The target is a DUF2505 domain-containing protein from Nigerium, or possibly one domain of it. Its site is a largely hydrophobic surface formed by strands, loops and helices, with some polar and charged side chains.

Target sequence: MKLTARHHFKASPDRVLAMLTDPAFLAHACERLGAHSHEVTVDGEASGSPTTSTRAVVEAPSEVSRFIGKTLTVVQTVAWGPRTASGGRDGRLDIAVPGLPVTLTGAAALSGTDAETSIDYDGELTVNVPFVGRQIEEQAAPEITGVLNSQQAIGEEWLATH

Starting minibinder, 74 residues: MKKYFEKFSDIDVTPEDVREMMKTIKKFYEKNNGANPAELLLFFIPVLTLAAANGMSEELYQEVFDFYKELRKQ

Folding the sequences together gives this model.
């Protein structure tokens, strides 16, 4: 299922990328979104081609945990390319839940001016469950978009205070 | 698909286990005032994955999904 989102920030592309590759911001976003615990890794400098990896741990309800273990882990990886000629960035987004048949894979395009940045997300949500996989994708798409929009709001607050 | 089910291929569940899991998720969601619909989905996907790994009927898959949809409305 195709999924798109567009985010806006009142900051330069360089400030927005610095935030999106800042381990402190990524950890803060996990906490604000309700993760029980998290692990954040950033490889490379923001001036180059950084890659971020965020593991957010969510506790499972007791009866569910009897069969699948105590926790589920959501893994988000973003691989940013070098600065483009226009001053933006192209990124590759991967979200998965290890052991479950759900993935979101796609692109992020960061562009803007010294005063304003837009990020365009374009992805493919796949839920490989028999009979109802498409129906789950249709229900999940607005929820995933809602989480992405919450990350934008958290990012706007972060930039206003940092 | 086969790669995604390897983790659960050795876990035996019955239709009654699936329904019990759904009841537990409902209680959890109600205690948290339905404040996190994305988390609700995150817990239903494992239930559907276990049903798939155990070769359960199309009717049970639809029952689980319909239960999710009704819970979302509350």
């Amino acid at each position: 299922m195709k999924l798109t989102a567009r985010h806006h920030f009142k900051a330069s592309p360089d400030r927005v990328l610095a935030m999106l590759t800042d381990p402190a911001f990524l950890a803060h976003a996990c906490e604000r979104l309700g993760a029980h615990s998290h692990e954040v890794t950033v490889d490379g400098e923001a001036s180059g081609s950084p890659t971020t990896s965020t593991r957010a741990v969510v506790e499972a309800p007791s009866e569910v945990s009897r069969f699948i273990g105590k926790t589920l882990t959501v893994v988000q990886t973003v691989a940013w390319g070098p600065r483009t000629a226009s001053g933006g960035r192209d990124g590759r987004l991967d979200i998965a839940v290890p052991g479950l048949p759900v993935t979101l894979t796609g692109a992020a395009a960061l562009s803007g001016t010294d005063a304003e940045t837009s990020i365009d997300y374009d992805g493919e949500l796949t839920v490989n469950v028999p009979f109802v996989g498409r129906q789950i994708e249709e229900q999940a798409a607005p929820e995933i978009t809602g989480v992405l929009n919450s990350q934008q709001a958290i990012g706007e607050e972060w930039l206003a205070t940092h | 698909m086969k790669k995604y089910f390897e983790k659960f291929s050795d876990i035996d569940v019955t239709p009654e286990d699936v329904r019990e899991m759904m009841k537990t998720i409902k209680k959890f969601y109600e205690k948290n005032n339905g404040a996190n619909p994305a988390e609700l989905l995150l817990f239903f996907i494992p239930v559907l994955t276990l049903a798939a790994a155990n070769g359960m009927s199309e009717e049970l898959y639809q029952e689980v999904f319909d239960f999710y949809k009704e819970l979302r409305k509350q």

Every structure and binding effect described here is computed rather than measured. Each round is compared with the parent sequence, the best design up to that point. Target residues are labelled as such, and all others belong to the binder.

In round 1, p.Phe8Tyr with p.Phe28Trp leaves the binder's predicted hold on the target tighter, and both are carried forward. In the N-terminal loop, Tyr8 keeps the packing against target Ile68 and Leu100 and adds a hydrogen bond to the backbone of target Ile68. In helix 1, Trp28 meets target Pro61, as phenylalanine does. Either the new hydroxyl or the larger ring could be responsible.

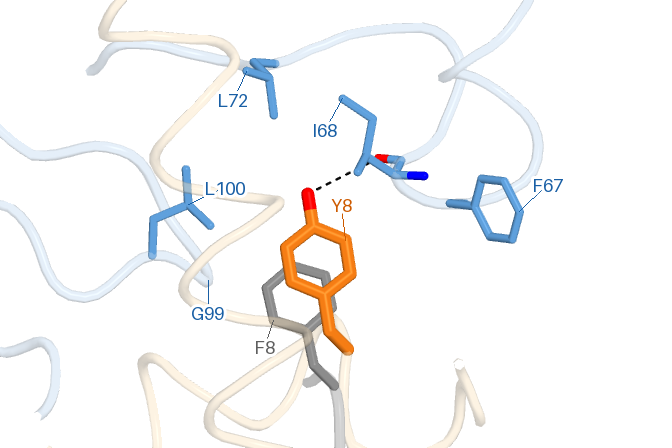
Close-up of p.Phe8Tyr, with the old side chain gray, the new one orange, and target residues including Ile68 and Leu100 blue. Only one of the repeated predictions is pictured each time, with dashes for its possible hydrogen bonds; the description keeps to bonds found in a majority of the models.

The round 2 variant, p.Asp17Asn with p.Leu50Arg, looks neither better nor worse than the parent sequence in prediction and is not kept. Position 17 in helix 1 loses contact with target Phe67, while Arg50 in helix 2 retains leucine's packing on that residue and hydrogen-bonds to its backbone. Loss and gain may cancel.

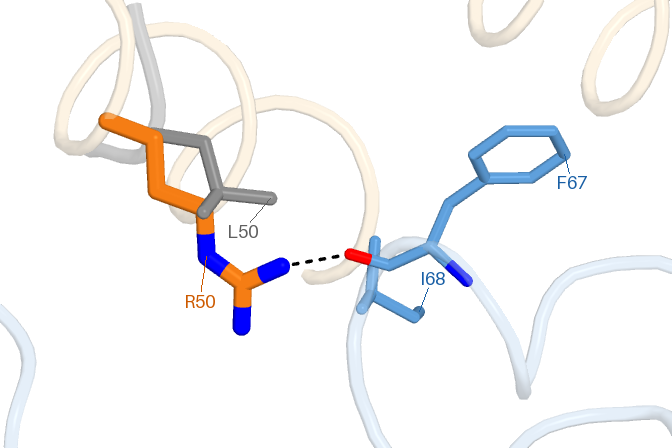
Mutation p.Leu50Arg beside target Phe67 and Ile68.

Where p.Phe5Tyr and p.Thr24Ile are made, in round 3, computed affinity climbs, and both enter the parent sequence. Loop residue Tyr5 rests against target Pro101, whereas Phe5 has no stable contact in the preceding design. Ile24 in helix 1 meets target Glu63 and Val64, like threonine, but offers the valine a more hydrophobic partner. Their contributions cannot be separated.

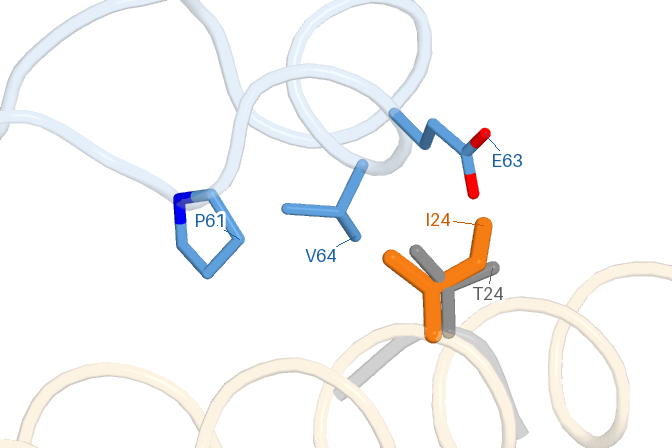
Mutation p.Thr24Ile with target Pro61, Glu63 and Val64.

Round 4 tests p.Glu39Ala, which counts as neutral for predicted binding and is set aside. Glu39 in helix 2 only grazes target Val58, and alanine makes no lasting contact, so there is probably little to lose.

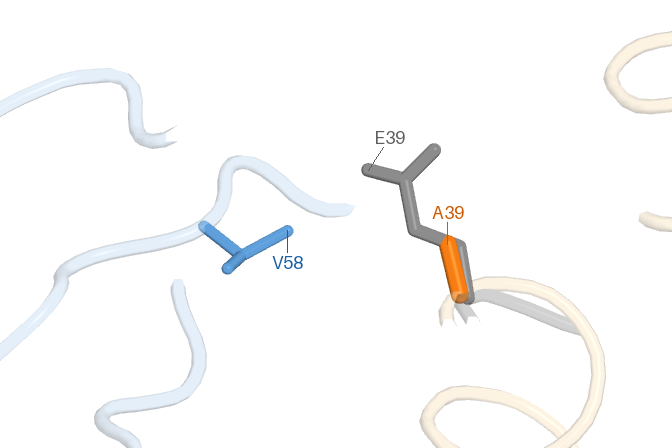
Mutation p.Glu39Ala near target Val58.

For p.Pro46Ala, in round 5, the computed verdict is beneficial, and the mutation is retained. Alanine keeps proline's contacts with target Ile68 and Leu100 but not with target Leu72. Nearby, Ile45 gains target Ile136 and Glu39 settles against target Val58. Proline disrupts helical hydrogen bonding, so its removal may let helix 2 sit better on the site.

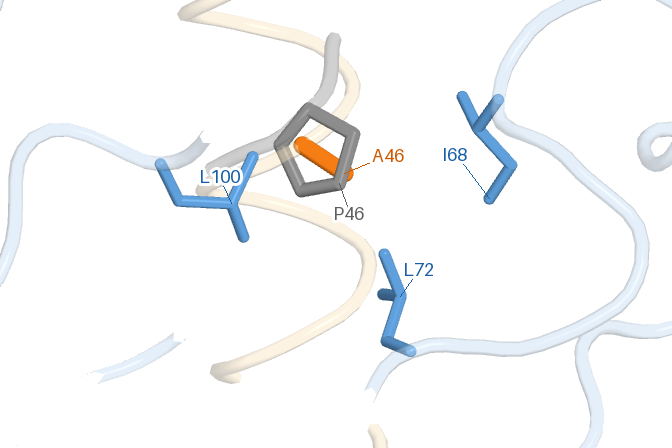
Mutation p.Pro46Ala among target Ile68, Leu72 and Leu100.

In round 6, p.Lys7Glu with p.Ile45Val leaves the modelled hold looser, and the parent sequence stands. The charge reversal at loop position 7 comes with weaker contact to target Gly99. The shorter Val45 still meets target Leu100 and Val102 but no longer reaches target Ile136. Either loss could matter.

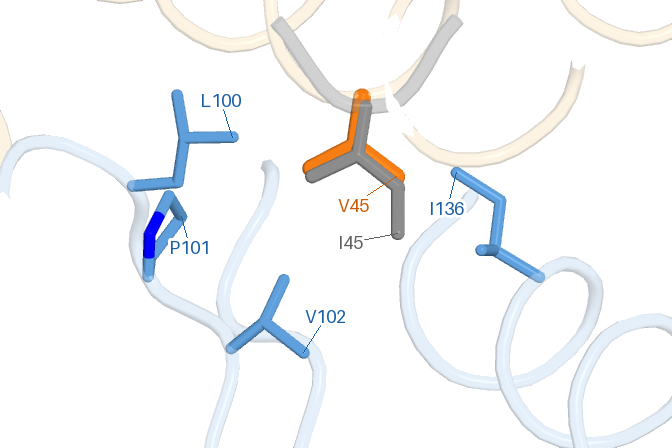
Mutation p.Ile45Val with target Leu100, Val102 and Ile136.

The round 7 variant, p.Ile11Leu with p.Ala46Asp, is predicted to be a worse binder and is dropped. Loop position 11 only brushes the target with either side chain. Asp46 keeps alanine's neighbours, target Ile68 and Leu100, and a carboxylate against these hydrophobic groups is the likelier cost. Tyr5 and Lys7 also lose contacts.

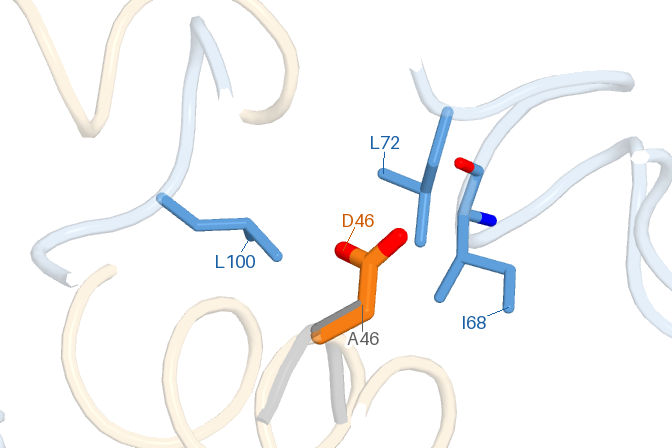
Mutation p.Ala46Asp among target Ile68, Leu72 and Leu100.

With p.Ile25Leu and p.Phe43Thr, in round 8, predicted affinity falls sharply, and neither is kept. Leu25 in helix 1 packs against target Pro61 and Val64, where isoleucine only skims the valine. In helix 2, Phe43 spans target Val58, Glu59, Ala60, Pro61 and Leu72, whereas threonine reaches only the proline. Loss of the ring is the probable main cause.

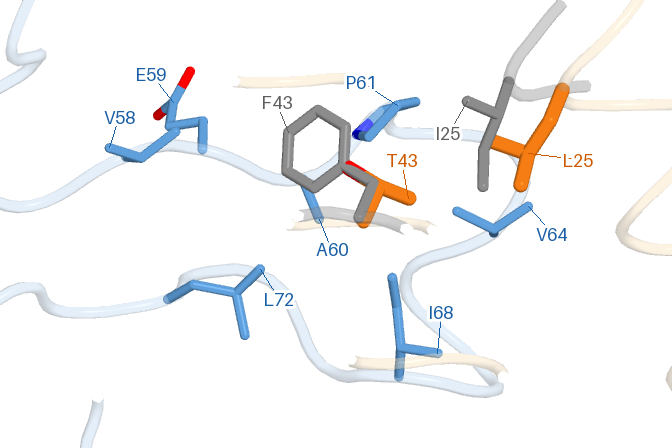
Mutations p.Phe43Thr and p.Ile25Leu with target Val58 to Pro61, Val64 and Leu72.

Round 9 tests p.Phe43Gln alone, which counts as a loss for predicted binding and is rejected. Glutamine likewise retains only target Pro61, and Leu42 parts from target Val58, as it does with threonine. This isolates position 43 and suggests that the patch needs a broad hydrophobic side chain.

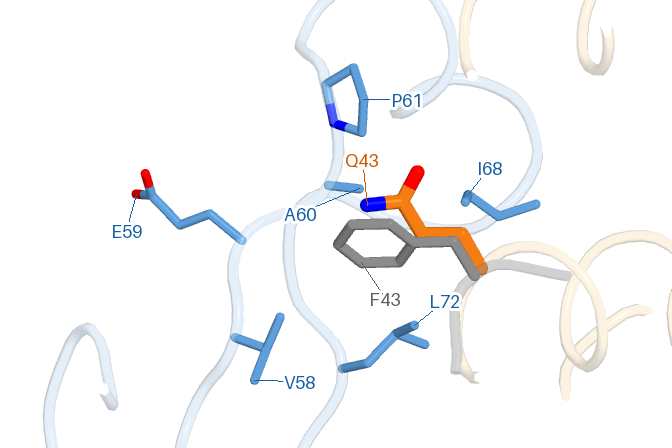
Mutation p.Phe43Gln with target Val58 to Pro61 and Leu72.

For p.Tyr5Gln, p.Ala38Leu and p.Leu42Asn, combined in round 10, the computed verdict is detrimental, and none is adopted. Gln5 gives up tyrosine's packing on target Pro101 and its hydrogen bond to the backbone of target Asn128. In helix 2, Leu42 lies against target Val58, Leu72 and Val97, a nonpolar patch that asparagine hardly engages. Leu38 reaches target Ile144 and Val147 better than alanine does, but apparently cannot compensate.

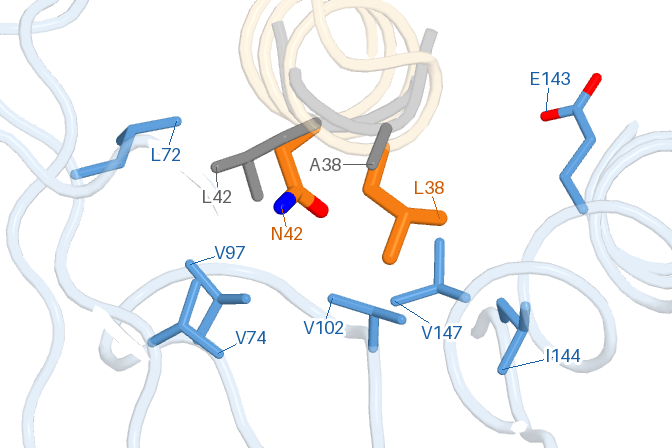
Mutations p.Leu42Asn and p.Ala38Leu with target Leu72, Val97, Ile144 and Val147.

In round 11, p.Glu39Leu with p.Tyr61Phe leaves the predicted hold as it was, and the parent sequence is unchanged. Position 39 still meets target Val58. In helix 3, Phe61 preserves tyrosine's contacts with target Pro130, Phe131 and Val132, suggesting that the hydroxyl is dispensable on this hydrophobic loop.

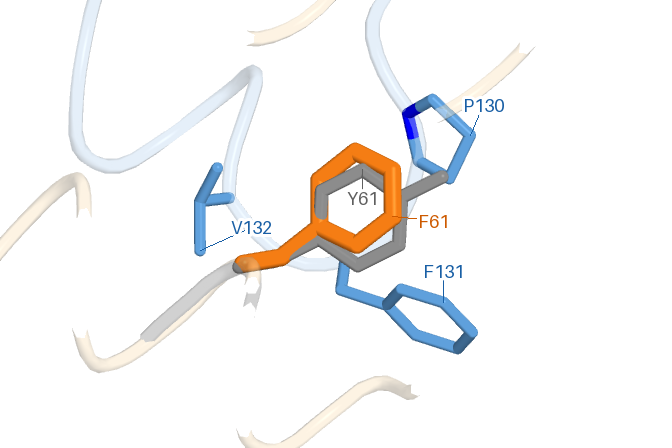
Mutation p.Tyr61Phe beside target Pro130, Phe131 and Val132.

The round 12 variant, p.Glu39Leu with p.Arg72Lys, looks equivalent to the parent sequence in modelled binding and is not retained. Leu39 again meets target Val58. Lys72 in helix 3 keeps arginine's salt bridge to target Glu143 and adds hydrogen bonding to target Gln139. Competition from water, or the withdrawal of Leu42 and Phe43 from target Val58, may offset that addition.

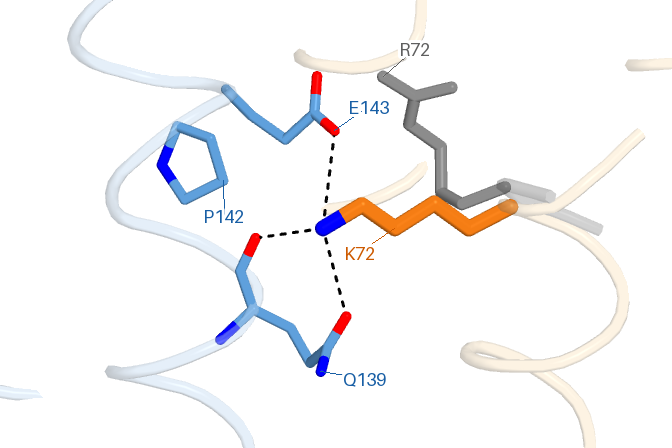
Mutation p.Arg72Lys with target Gln139, Pro142 and Glu143.

Where p.Tyr8Val and p.Trp28Tyr are made, in round 13, expected affinity slips, and both are discarded. Val8 still touches target Ile68 but loses the backbone hydrogen bond and the contact with target Leu100, and Tyr5 loses its hydrogen bond too. Tyr28 stays on target Pro61. The contacts point to position 8, although the smaller ring at 28 may contribute.

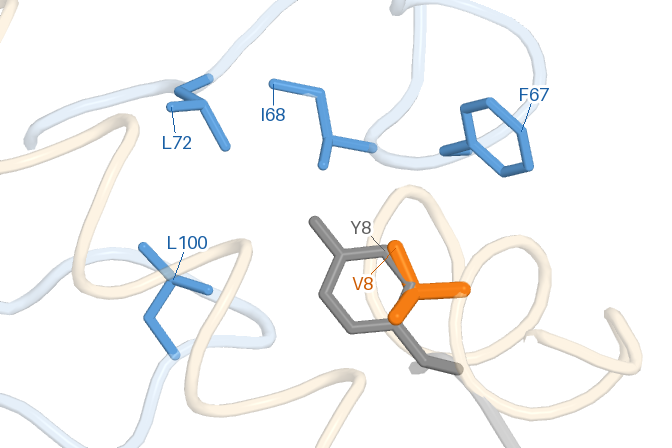
Mutation p.Tyr8Val with target Phe67, Ile68 and Leu100.

Round 14 combines p.Met1Ser, p.Tyr61Phe and p.Lys69Leu, which together count as a win for predicted binding and are carried forward. Neither residue at position 1 engages the target steadily. Phe61 adds target Val129 to tyrosine's contacts, Leu69 in helix 3 replaces lysine against target Gln139, and Leu41 gains target Ile136 and Gln139. Since p.Tyr61Phe also belongs to a neutral pair in round 11, the contacts identify no single cause.

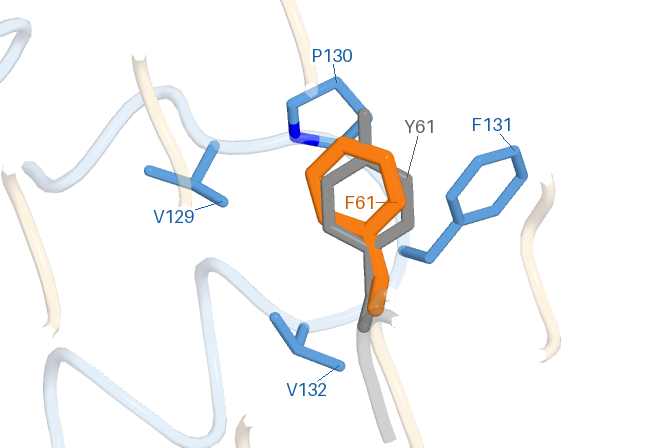
Mutation p.Tyr61Phe against target Val129 to Val132.

For p.Tyr68Ser, in round 15, the computed verdict is inconsequential, and the parent sequence keeps tyrosine. Serine loses the ring's contact with target Gln139, so this helix 3 contact with a polar side chain may be worth little. A regained hydrogen bond between Gln62 and target Gln135 could also compensate.

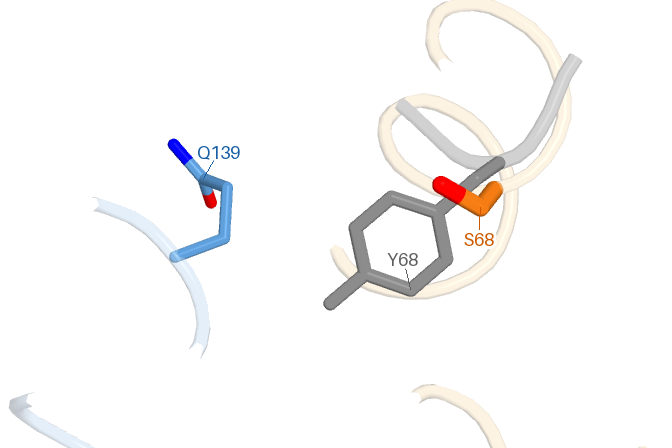
Mutation p.Tyr68Ser near target Gln139.

In round 16, p.Ile11Met with p.Thr49His leaves the predicted hold about the same, and neither is adopted. Met11 lies more fully against target Phe67 than isoleucine does. His49 in helix 2 keeps threonine's packing on target Leu100 and Pro101 and hydrogen-bonds to the backbone of target Gly99. Tyr8, however, loses its bond and packing to target Ile68, which may cancel these gains.

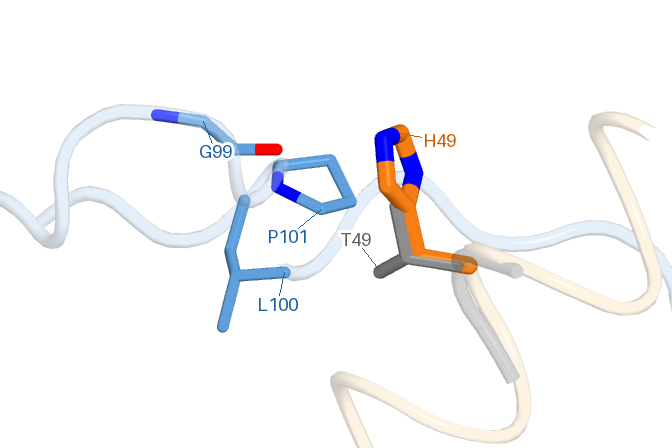
Mutation p.Thr49His with target Gly99, Leu100 and Pro101.

The best design overall is that of round 14, which has a confidently modelled interface and is predicted to bind far better than the starting design. It carries p.Met1Ser, p.Phe5Tyr, p.Phe8Tyr, p.Thr24Ile, p.Phe28Trp, p.Pro46Ala, p.Tyr61Phe and p.Lys69Leu.

Final sequence: SKKYYEKYSDIDVTPEDVREMMKIIKKWYEKNNGANPAELLLFFIAVLTLAAANGMSEELFQEVFDFYLELRKQ

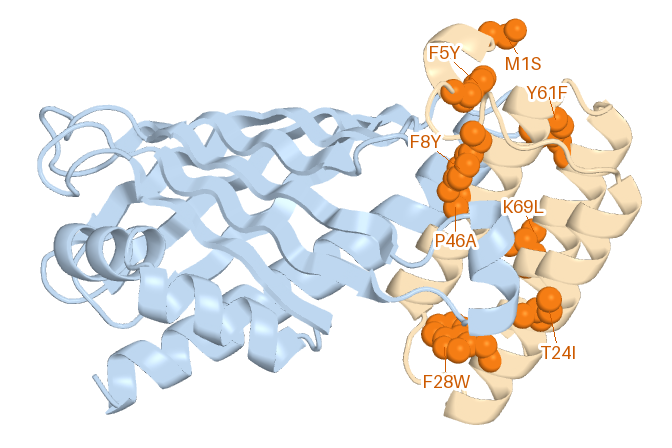
The final complex, with the target pale blue, the binder pale orange, and side chains that differ from the start as orange spheres.

For this target, the predictions favor a hydrophobic face on helix 2 as the core of the interface. Phe43 covers target Val58 to Pro61, Leu42 meets the strands, Ile45 bridges target Leu100 and Ile136, and position 46 prefers small, helix-forming alanine to proline. The evidence is most direct at positions 43 and 46, where mutations are tested alone.

Around this core, the favored designs have tyrosines at positions 5 and 8 that both pack and hydrogen-bond to the target backbone, and bulky hydrophobic residues at 24 and 28. They also keep an aromatic ring at 61 and a positive charge at 72, opposite target Glu143. Positions 39 and 68 tolerate the substitutions tried. The predictions argue against a polar replacement for Phe43 and, less directly, against charge at 46, polarity at 42 and smaller side chains at 5, 8 or 45. New hydrogen bonds bring no predicted benefit in rounds 2, 12 and 16, where existing packing is lost alongside them.